The target was acylphosphatase from Glaciihabitans tibetensis.

Target sequence: MAKNPRREETIRVIRKHAVVRGQVQGSGFRYYTQTEAIRRGLRGYVRDSADGSIEVEVEGDDTTVEDLIDWLKVGPTWAKVEKVEVAERLPSGRPGFHIL

Starting antibody Fv, with the heavy chain (HC) and light chain (LC) each numbered sequentially: VH: EVKLHQSGAELVNPGASVKISCKAPGYTSNNYFIEWVKQRPGHGLEWIGEILPVYGYTNYNEKFKDKATFTADTSSNTAYMQLSSLTSDDSAVYYCAKSLFDYWGQGTTVTVSS VL: DIELTQSPSSMYASLGERVTITCKASQDISRSLNWFQQKPGKSPKTLIYHASRLKDGVPSRFSGSGSGQDYSLIISSLEFEDMGIYYCLQYLRLPFTFGGGTKLELK

Folding the sequences together gives this model.
Amino acid sequence: MAKNPRREETIRVIRKHAVVRGQVQGSGFRYYTQTEAIRRGLRGYVRDSADGSIEVEVEGDDTTVEDLIDWLKVGPTWAKVEKVEVAERLPSGRPGFHIL
Amino acid sequence: EVKLHQSGAELVNPGASVKISCKAPGYTSNNYFIEWVKQRPGHGLEWIGEILPVYGYTNYNEKFKDKATFTADTSSNTAYMQLSSLTSDDSAVYYCAKSLFDYWGQGTTVTVSS
Amino acid sequence: DIELTQSPSSMYASLGERVTITCKASQDISRSLNWFQQKPGKSPKTLIYHASRLKDGVPSRFSGSGSGQDYSLIISSLEFEDMGIYYCLQYLRLPFTFGGGTKLELK
Repeated sequence: MAKNPRREETIRVIRKHAVVRGQVQGSGFRYYTQTEAIRRGLRGYVRDSADGSIEVEVEGDDTTVEDLIDWLKVGPTWAKVEKVEVAERLPSGRPGFHIL
Repeated sequence: EVKLHQSGAELVNPGASVKISCKAPGYTSNNYFIEWVKQRPGHGLEWIGEILPVYGYTNYNEKFKDKATFTADTSSNTAYMQLSSLTSDDSAVYYCAKSLFDYWGQGTTVTVSS
Repeated sequence: DIELTQSPSSMYASLGERVTITCKASQDISRSLNWFQQKPGKSPKTLIYHASRLKDGVPSRFSGSGSGQDYSLIISSLEFEDMGIYYCLQYLRLPFTFGGGTKLELK
């Protein structure tokens, strides 16, 4: 009995949920996250969380998603990123990268 | 595969301006940066700046902020760089590239006559 | 600005030789580094992105490694077509900056 292949072209699309902790909330952090995601051709969103962290969901090619995660570990020059906590999510396929 | 096409070589007088075009294929998404790079013999590669055509966002290398101006026409998938007040130091090959430099244009040679 | 220092600036190597080119950043660039090859009269061609990811269509004899401030491009067994100039680029911070280049010539 044949099963749906799990290795078709779309299997390389991943989605990560990242929580960026540190001295990270401020004007521009969400903007830079959006532009760096667009630079990499990634989809998702960024928003401030009430606990002072920044929540990012990023979707796209696996290597390119990791590239953005590496950028989040550093952030804008004025930010002090102390930790980026990452979890897996299912891809949504929704276009664009939004500031929420 | 994206292939960027740049306008042809320019021979210009000192003090003049030149405008270089960089066209992406019509089927290419408009949601990407176009990067501009200068190459002179003996000076390697220098990043001039970038434009995100969809939103009109620009970032300039401070060294070039009074030299280069970026514009774009999203309907034609074409980005432009204008170089003003040309001097012999501006004689170079100029490249455009997509986003993280994953694709490069063929280059445009600008020669400023003496 | 983040400065990239490439070493060596030029070198000679024999066919089949293992070649290593280094790129040192003035600060941690978090693997935000690409490698390019440029042949005379041609535009640069991307070999490696994100420090170690081989671009599709690039021969497997090319590899990249590194983290923090220290990065390397490696050619495991030099071929004649590998002659040219190699550049690194950091894209962590604006302005983006290139290394000074490494000219690779046949011995």

All structures were computed rather than measured, so every effect on binding is a prediction.

Round 1 combined HC F33Q in CDR-H1 with LC S30Y in CDR-L1. The phenylalanine had rested against target T35 and R39, and the serine had hydrogen-bonded to the backbone of target D70. The pair was expected to weaken binding greatly. The variant could not be placed reliably on the target; lost nonpolar packing at HC 33 or crowding at LC 30 may have been responsible.

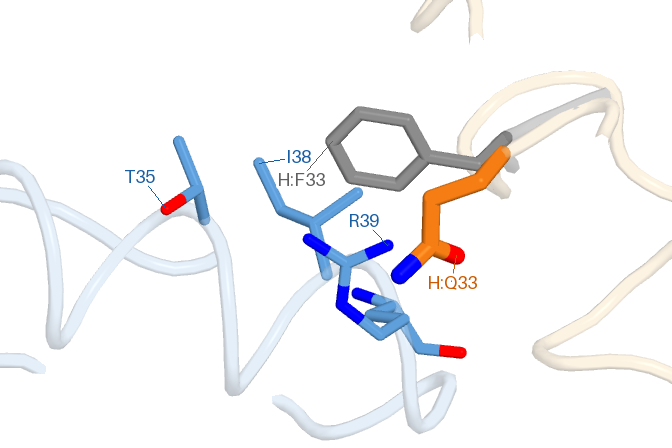
HC F33Q overlaid on the earlier pose, with the old side chain in gray, the new one in orange and target T35, I38 and R39 in blue. In every panel, a dashed line is a polar contact in that particular model; the text follows the consensus of the predictions, so the two can differ.

Round 2 introduced LC S32D at a CDR-L1 serine that only grazed target D67. Engineered into this binder, the mutation was predicted to make it a far looser partner. No dependable complex emerged, possibly because the new carboxylate was repelled by target D67 and nearby D70.

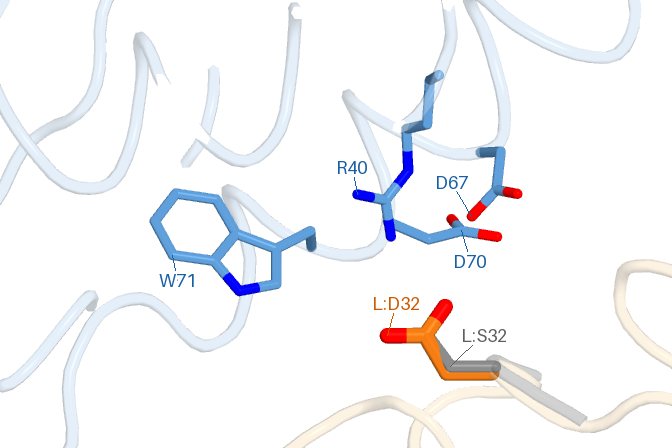
LC S32D overlaid on the earlier pose near target R40, D67, D70 and W71.

Round 3 paired HC Y57F in CDR-H2 with LC F96V in CDR-L3. The tyrosine had lain against target Y31 and T35, and the phenylalanine against target R39. If tested, the variant was expected to come out far behind the running best. Its binding mode was uncertain. Valine may have been too short to support target R39, although that change was not separated from the loss of the tyrosine hydroxyl.

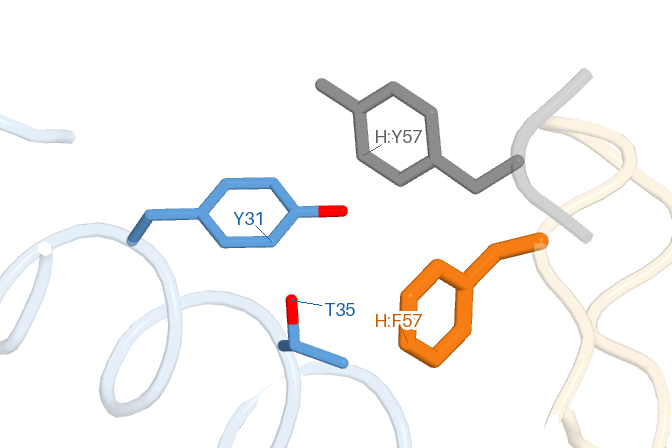
HC Y57F beside target Y31 and T35.

Round 4 made LC H50Y in CDR-L2, where the histidine had contacted target E66 and D67 and hydrogen-bonded to target D70. Predicted affinity for the target worsened sharply. With no trustworthy structure, the cause could only be inferred: the longer phenol probably could not reproduce the fit of the compact imidazole among these acidic residues.

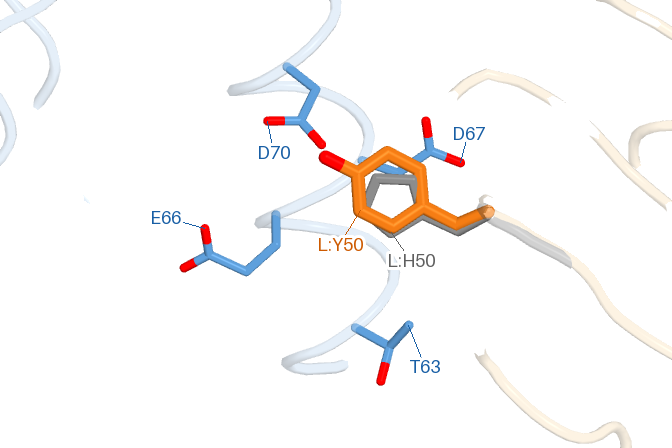
LC H50Y overlaid on the earlier pose near target T63, E66, D67 and D70.

Round 5 introduced HC S99A at a CDR-H3 serine in marginal contact with target R39. Against the running best, still the starting design, modeled binding was stronger, and the mutation was carried forward. HC A99 and Y103 now met target P5, while HC D102 and LC Y49 met target R6. HC Y57 left target T35, and LC R53 lost its hydrogen bond to target T63. Removing the hydroxyl may have suited a largely enclosed position and offered the proline a nonpolar surface.

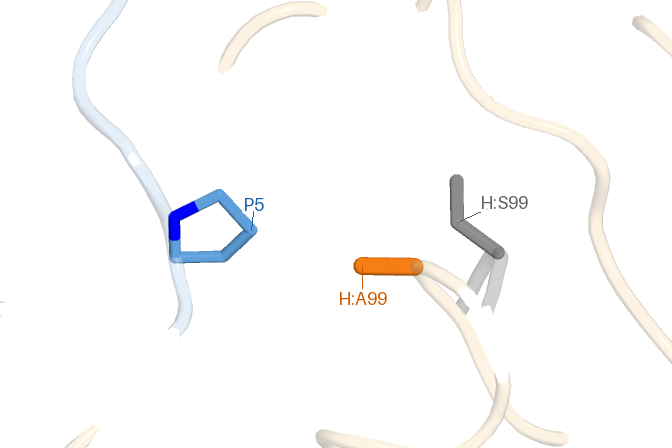
HC S99A beside target P5, with the old binder overlaid on the new pose.

Round 6 changed CDR-L3 with LC Y91P and LC R93Y. The tyrosine had packed against and hydrogen-bonded to target D67; the arginine had bonded to the backbone of target G75 and P76 and touched T77. Together the mutations were expected to weaken binding severely. No reliable arrangement was found. Both removed hydrogen-bonding side chains, and proline may also have distorted the loop.

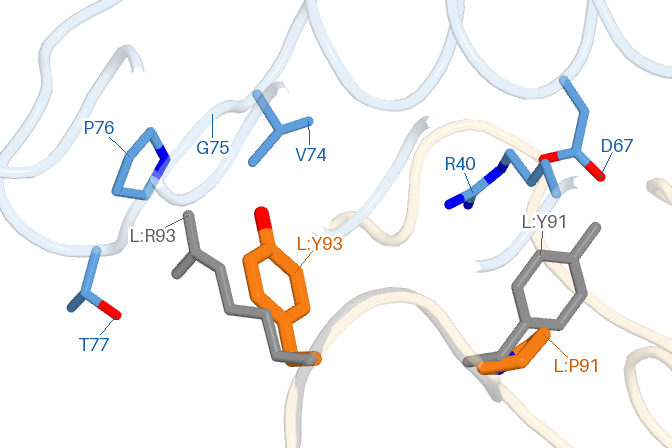
LC Y91P and R93Y overlaid on the earlier pose near target R40, D67 and V74 through T77.

Round 7 made HC L100R in CDR-H3, where the leucine had leaned on target R6 and R39. With this mutation built in, the target was predicted to find the binder a much looser partner. HC R100 reached target R40 and formed a salt bridge with target D67, but HC D102, HC Y103 and LC Y49 lost their contacts with target P5 and R6. The salt bridge apparently did not repay the cost of replacing a nonpolar side chain with a positive one among target arginines.

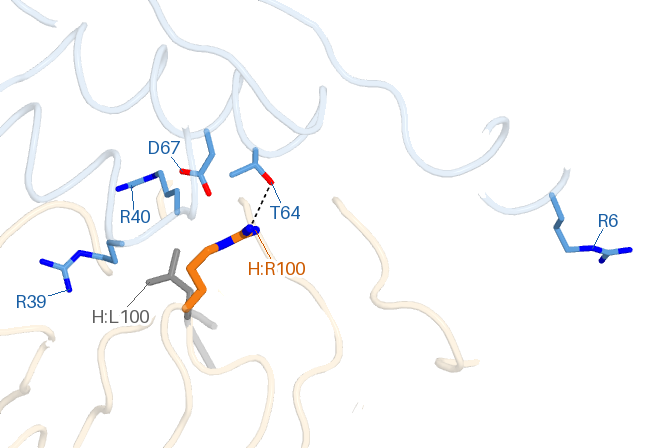
HC L100R among target R6, R39, R40, T64 and D67.

Round 8 combined HC L100D with LC R93Y, replacing the leucine beside target R6 and R39 and the arginine that held target G75 through T77. In a test, the pair was expected to finish far behind the running best. The complex could not be modeled with confidence. A complementary charge at HC 100 may have been a poor substitute for nonpolar packing, but the LC mutation could also have explained the result.

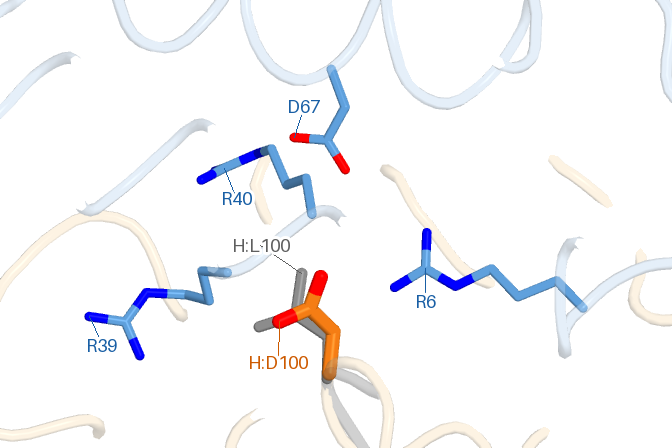
HC L100D overlaid on the earlier pose near target R6, R39, R40 and D67.

Round 9 introduced LC R93G alone, removing the side chain that bonded to the backbone of target G75 and P76 and lay along T77. Computed affinity fell steeply. The variant had no well-defined placement, suggesting that the arginine anchored this target loop, although glycine may also have loosened CDR-L3.

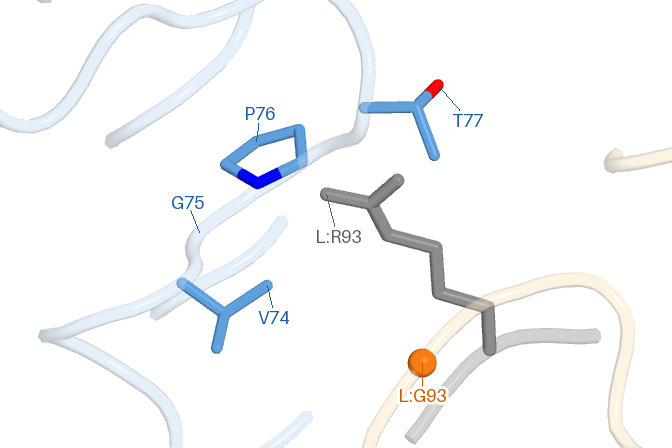
LC R93G beside target V74, G75, P76 and T77.

Round 10 made LC S30G, at the serine that touched target D70 and hydrogen-bonded to its backbone. Relative to the running best, predicted binding was weaker. LC G30 only brushed target D70. LC R31 gained a salt bridge to that aspartate and LC Y49 moved from target R6 to T63, while HC Y103 and LC D56 lost target P5 and R7, respectively. The position appeared to benefit from a side chain able to reach the target helix.

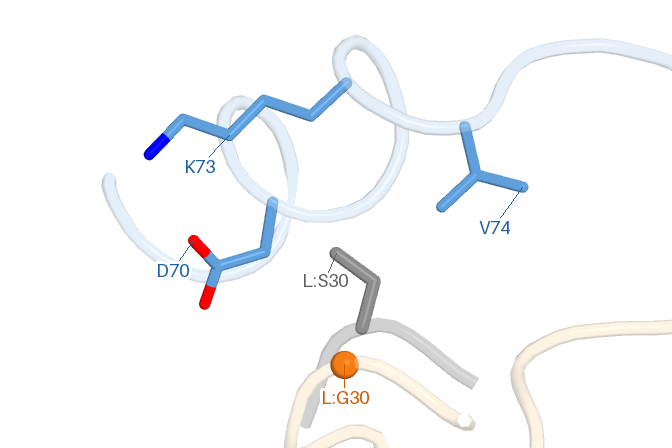
LC S30G beside target D70, K73 and V74.

Round 11 paired LC S30V with the framework mutation LC Y49V. The serine had engaged target D70, and the tyrosine had rested on target R6. The pair was expected to improve binding and joined the running best. The binder shifted: LC V30 packed against target D70 and V74, LC V49 had no consistent partner, and LC R53 regained its hydrogen bond to target T63. HC Y103, HC D102 and LC D56 lost their contacts with target P5 through R7. Valine's nonpolar packing at LC 30 may have outweighed the lost hydrogen bond, but neither mutation was tested alone.

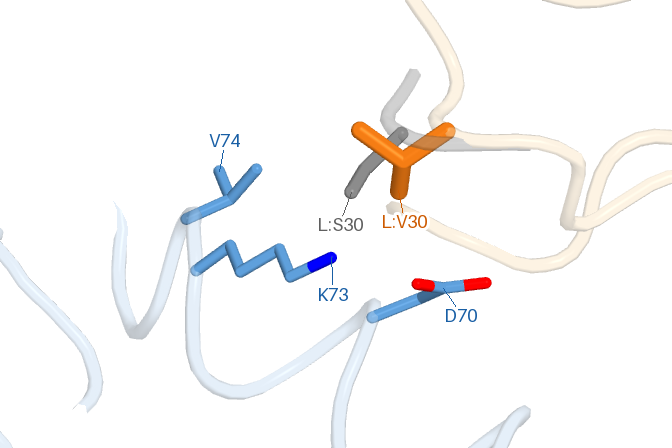
LC S30V beside target D70, K73 and V74.

Round 12 combined HC L100G with LC F96V, at two residues that both pressed against target R39. Engineering them into the binder was predicted to yield a far looser partner. No credible docking remained, plausibly because shortening both side chains removed much of the nonpolar wall around that arginine.

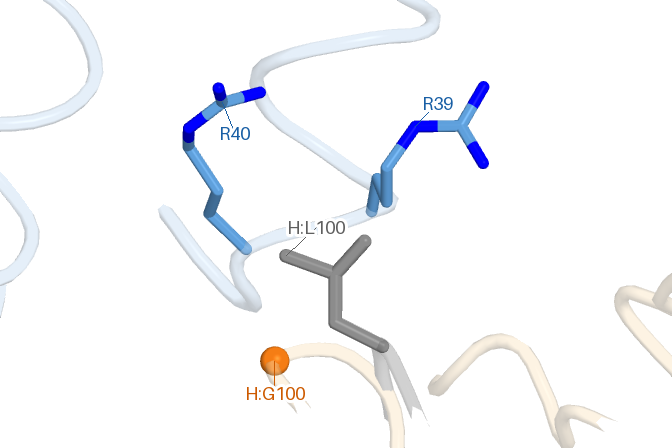
HC L100G beside target R39 and R40.

Round 13 made LC R53S and LC F96D. The CDR-L2 arginine had formed a salt bridge with target D61 and both touched and hydrogen-bonded to target T63; the phenylalanine had flanked target R39. If tested, the variant was expected to trail the running best. LC S53 kept only the packing against target T63, and LC D96 formed a salt bridge with target R39. HC F33, E50 and L100 added contacts with target I38, R39 and R40, respectively. These gains seemingly failed to offset the lost polar bonds, the lost ring, or both.

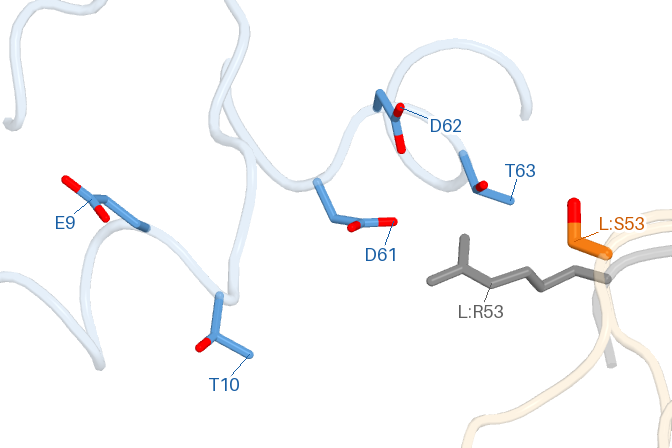
LC R53S near target E9, T10, D61, D62 and T63.

Round 14 introduced HC F33I where the ring had covered target T35 and R39. Predicted affinity was roughly maintained, and the running best was unchanged. HC I33 kept the contact with target R39 but not T35, and HC L100 picked up target R40. An aliphatic side chain thus seemed able to stand in for the aromatic one.

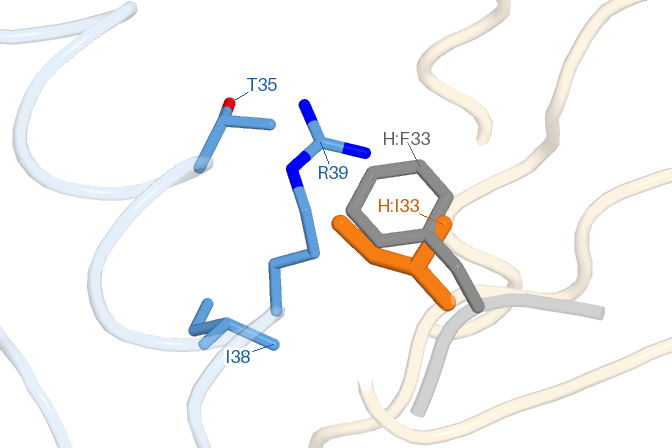
HC F33I beside target T35, I38 and R39.

Round 15 paired HC N31W in CDR-H1 with LC F96W. The asparagine had scarcely reached target I38, whereas the phenylalanine sat against target R39. Compared with the running best, modeled binding was weaker. Each tryptophan made much the same contact as the residue it replaced, so the contacts did not explain the decline.

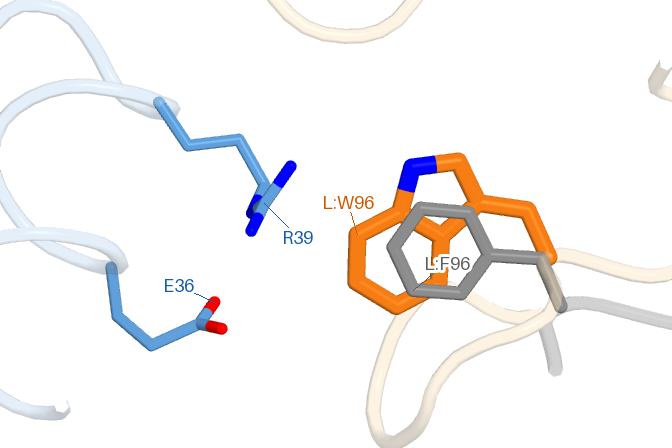
LC F96W beside target E36 and R39.

Round 16 combined HC F33L with HC Y57F. The phenylalanine had contacted target T35 and R39, and the tyrosine by then only skimmed target Y31. The pair was expected to leave binding about as it was and was not adopted. HC L33 met target T35, I38 and R39, HC F57 settled against target Y31, and HC L100 reached target R40. These conservative changes probably traded one nonpolar fit for a comparable one, which pointed to LC F96V as the likelier liability in round 3.

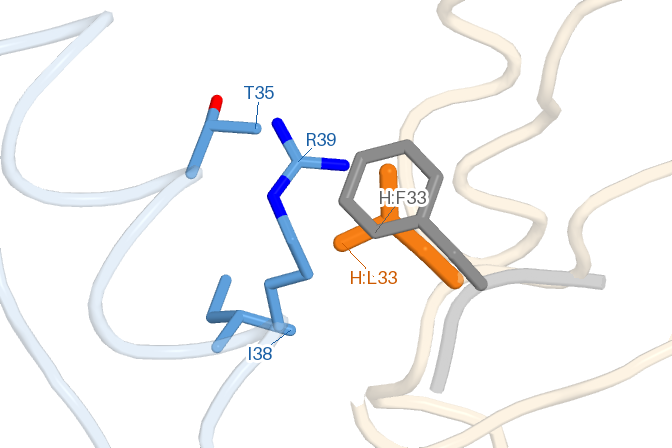
HC F33L beside target T35, I38 and R39.

Round 17 changed CDR-H2 with HC Y55N and HC Y57M, at tyrosines in slight contact with target I38 and Y31, respectively. With both built in, the target was predicted to find the binder a tighter partner, and the variant became the running best. HC N55 made no persistent contact, while HC M57 packed against target Y31. Flexible methionine may have adapted well to that ring, or shedding a little-used tyrosine may have helped; the two effects were not separated.

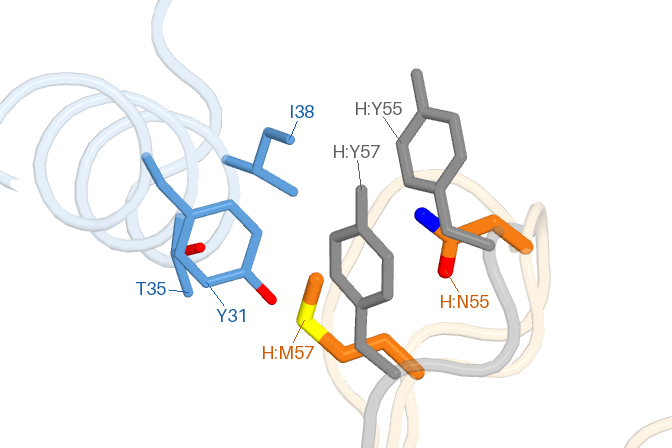
HC Y55N and Y57M near target Y31, T35 and I38.

The best design overall came from round 17 and carried HC Y55N, Y57M and S99A with LC S30V and Y49V. It was predicted to bind far better than the starting design, through a confidently modeled interface.

Final sequence: VH: EVKLHQSGAELVNPGASVKISCKAPGYTSNNYFIEWVKQRPGHGLEWIGEILPVNGMTNYNEKFKDKATFTADTSSNTAYMQLSSLTSDDSAVYYCAKALFDYWGQGTTVTVSS VL: DIELTQSPSSMYASLGERVTITCKASQDIVRSLNWFQQKPGKSPKTLIVHASRLKDGVPSRFSGSGSGQDYSLIISSLEFEDMGIYYCLQYLRLPFTFGGGTKLELK

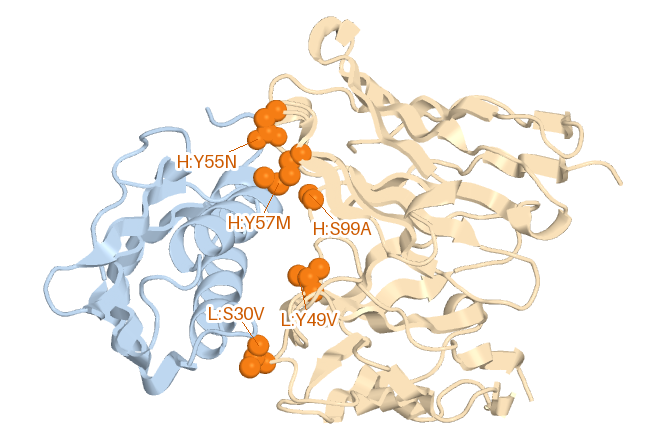
The final complex, with the target in pale blue, the binder in pale orange and the side chains that differ from the start as orange spheres.

The predictions favored a binder that surrounded target R39 with nonpolar side chains at HC 33, HC 100 and LC 96 and met its charge with HC E50. HC 33 accepted phenylalanine, isoleucine or, in a paired change, leucine, whereas every variant lacking HC L100 or LC F96 fared worse. Nearby, HC L52 covered target I38, HC M57 met target Y31, and HC Y32 touched target G41. Along the acidic target helix, the preferred partners were hydrogen-bond donors: LC H50 for target D70, LC Y91 for target D67, and LC R53 for target T63, with a salt bridge to target D62 in the final model. LC R93 supplied a long donor to the backbone at target G75.

The predicted gains came with modest nonpolar residues: alanine at HC 99 and, each alongside a second mutation, valine at LC 30 and methionine at HC 57. Single mutations argued against an acid at LC 32, tyrosine at LC 50, arginine at HC 100, and glycine at LC 30 or LC 93. Paired mutations suggested also avoiding proline at LC 91 and small or polar replacements for the nonpolar residues around target R39, even where a new salt bridge could form.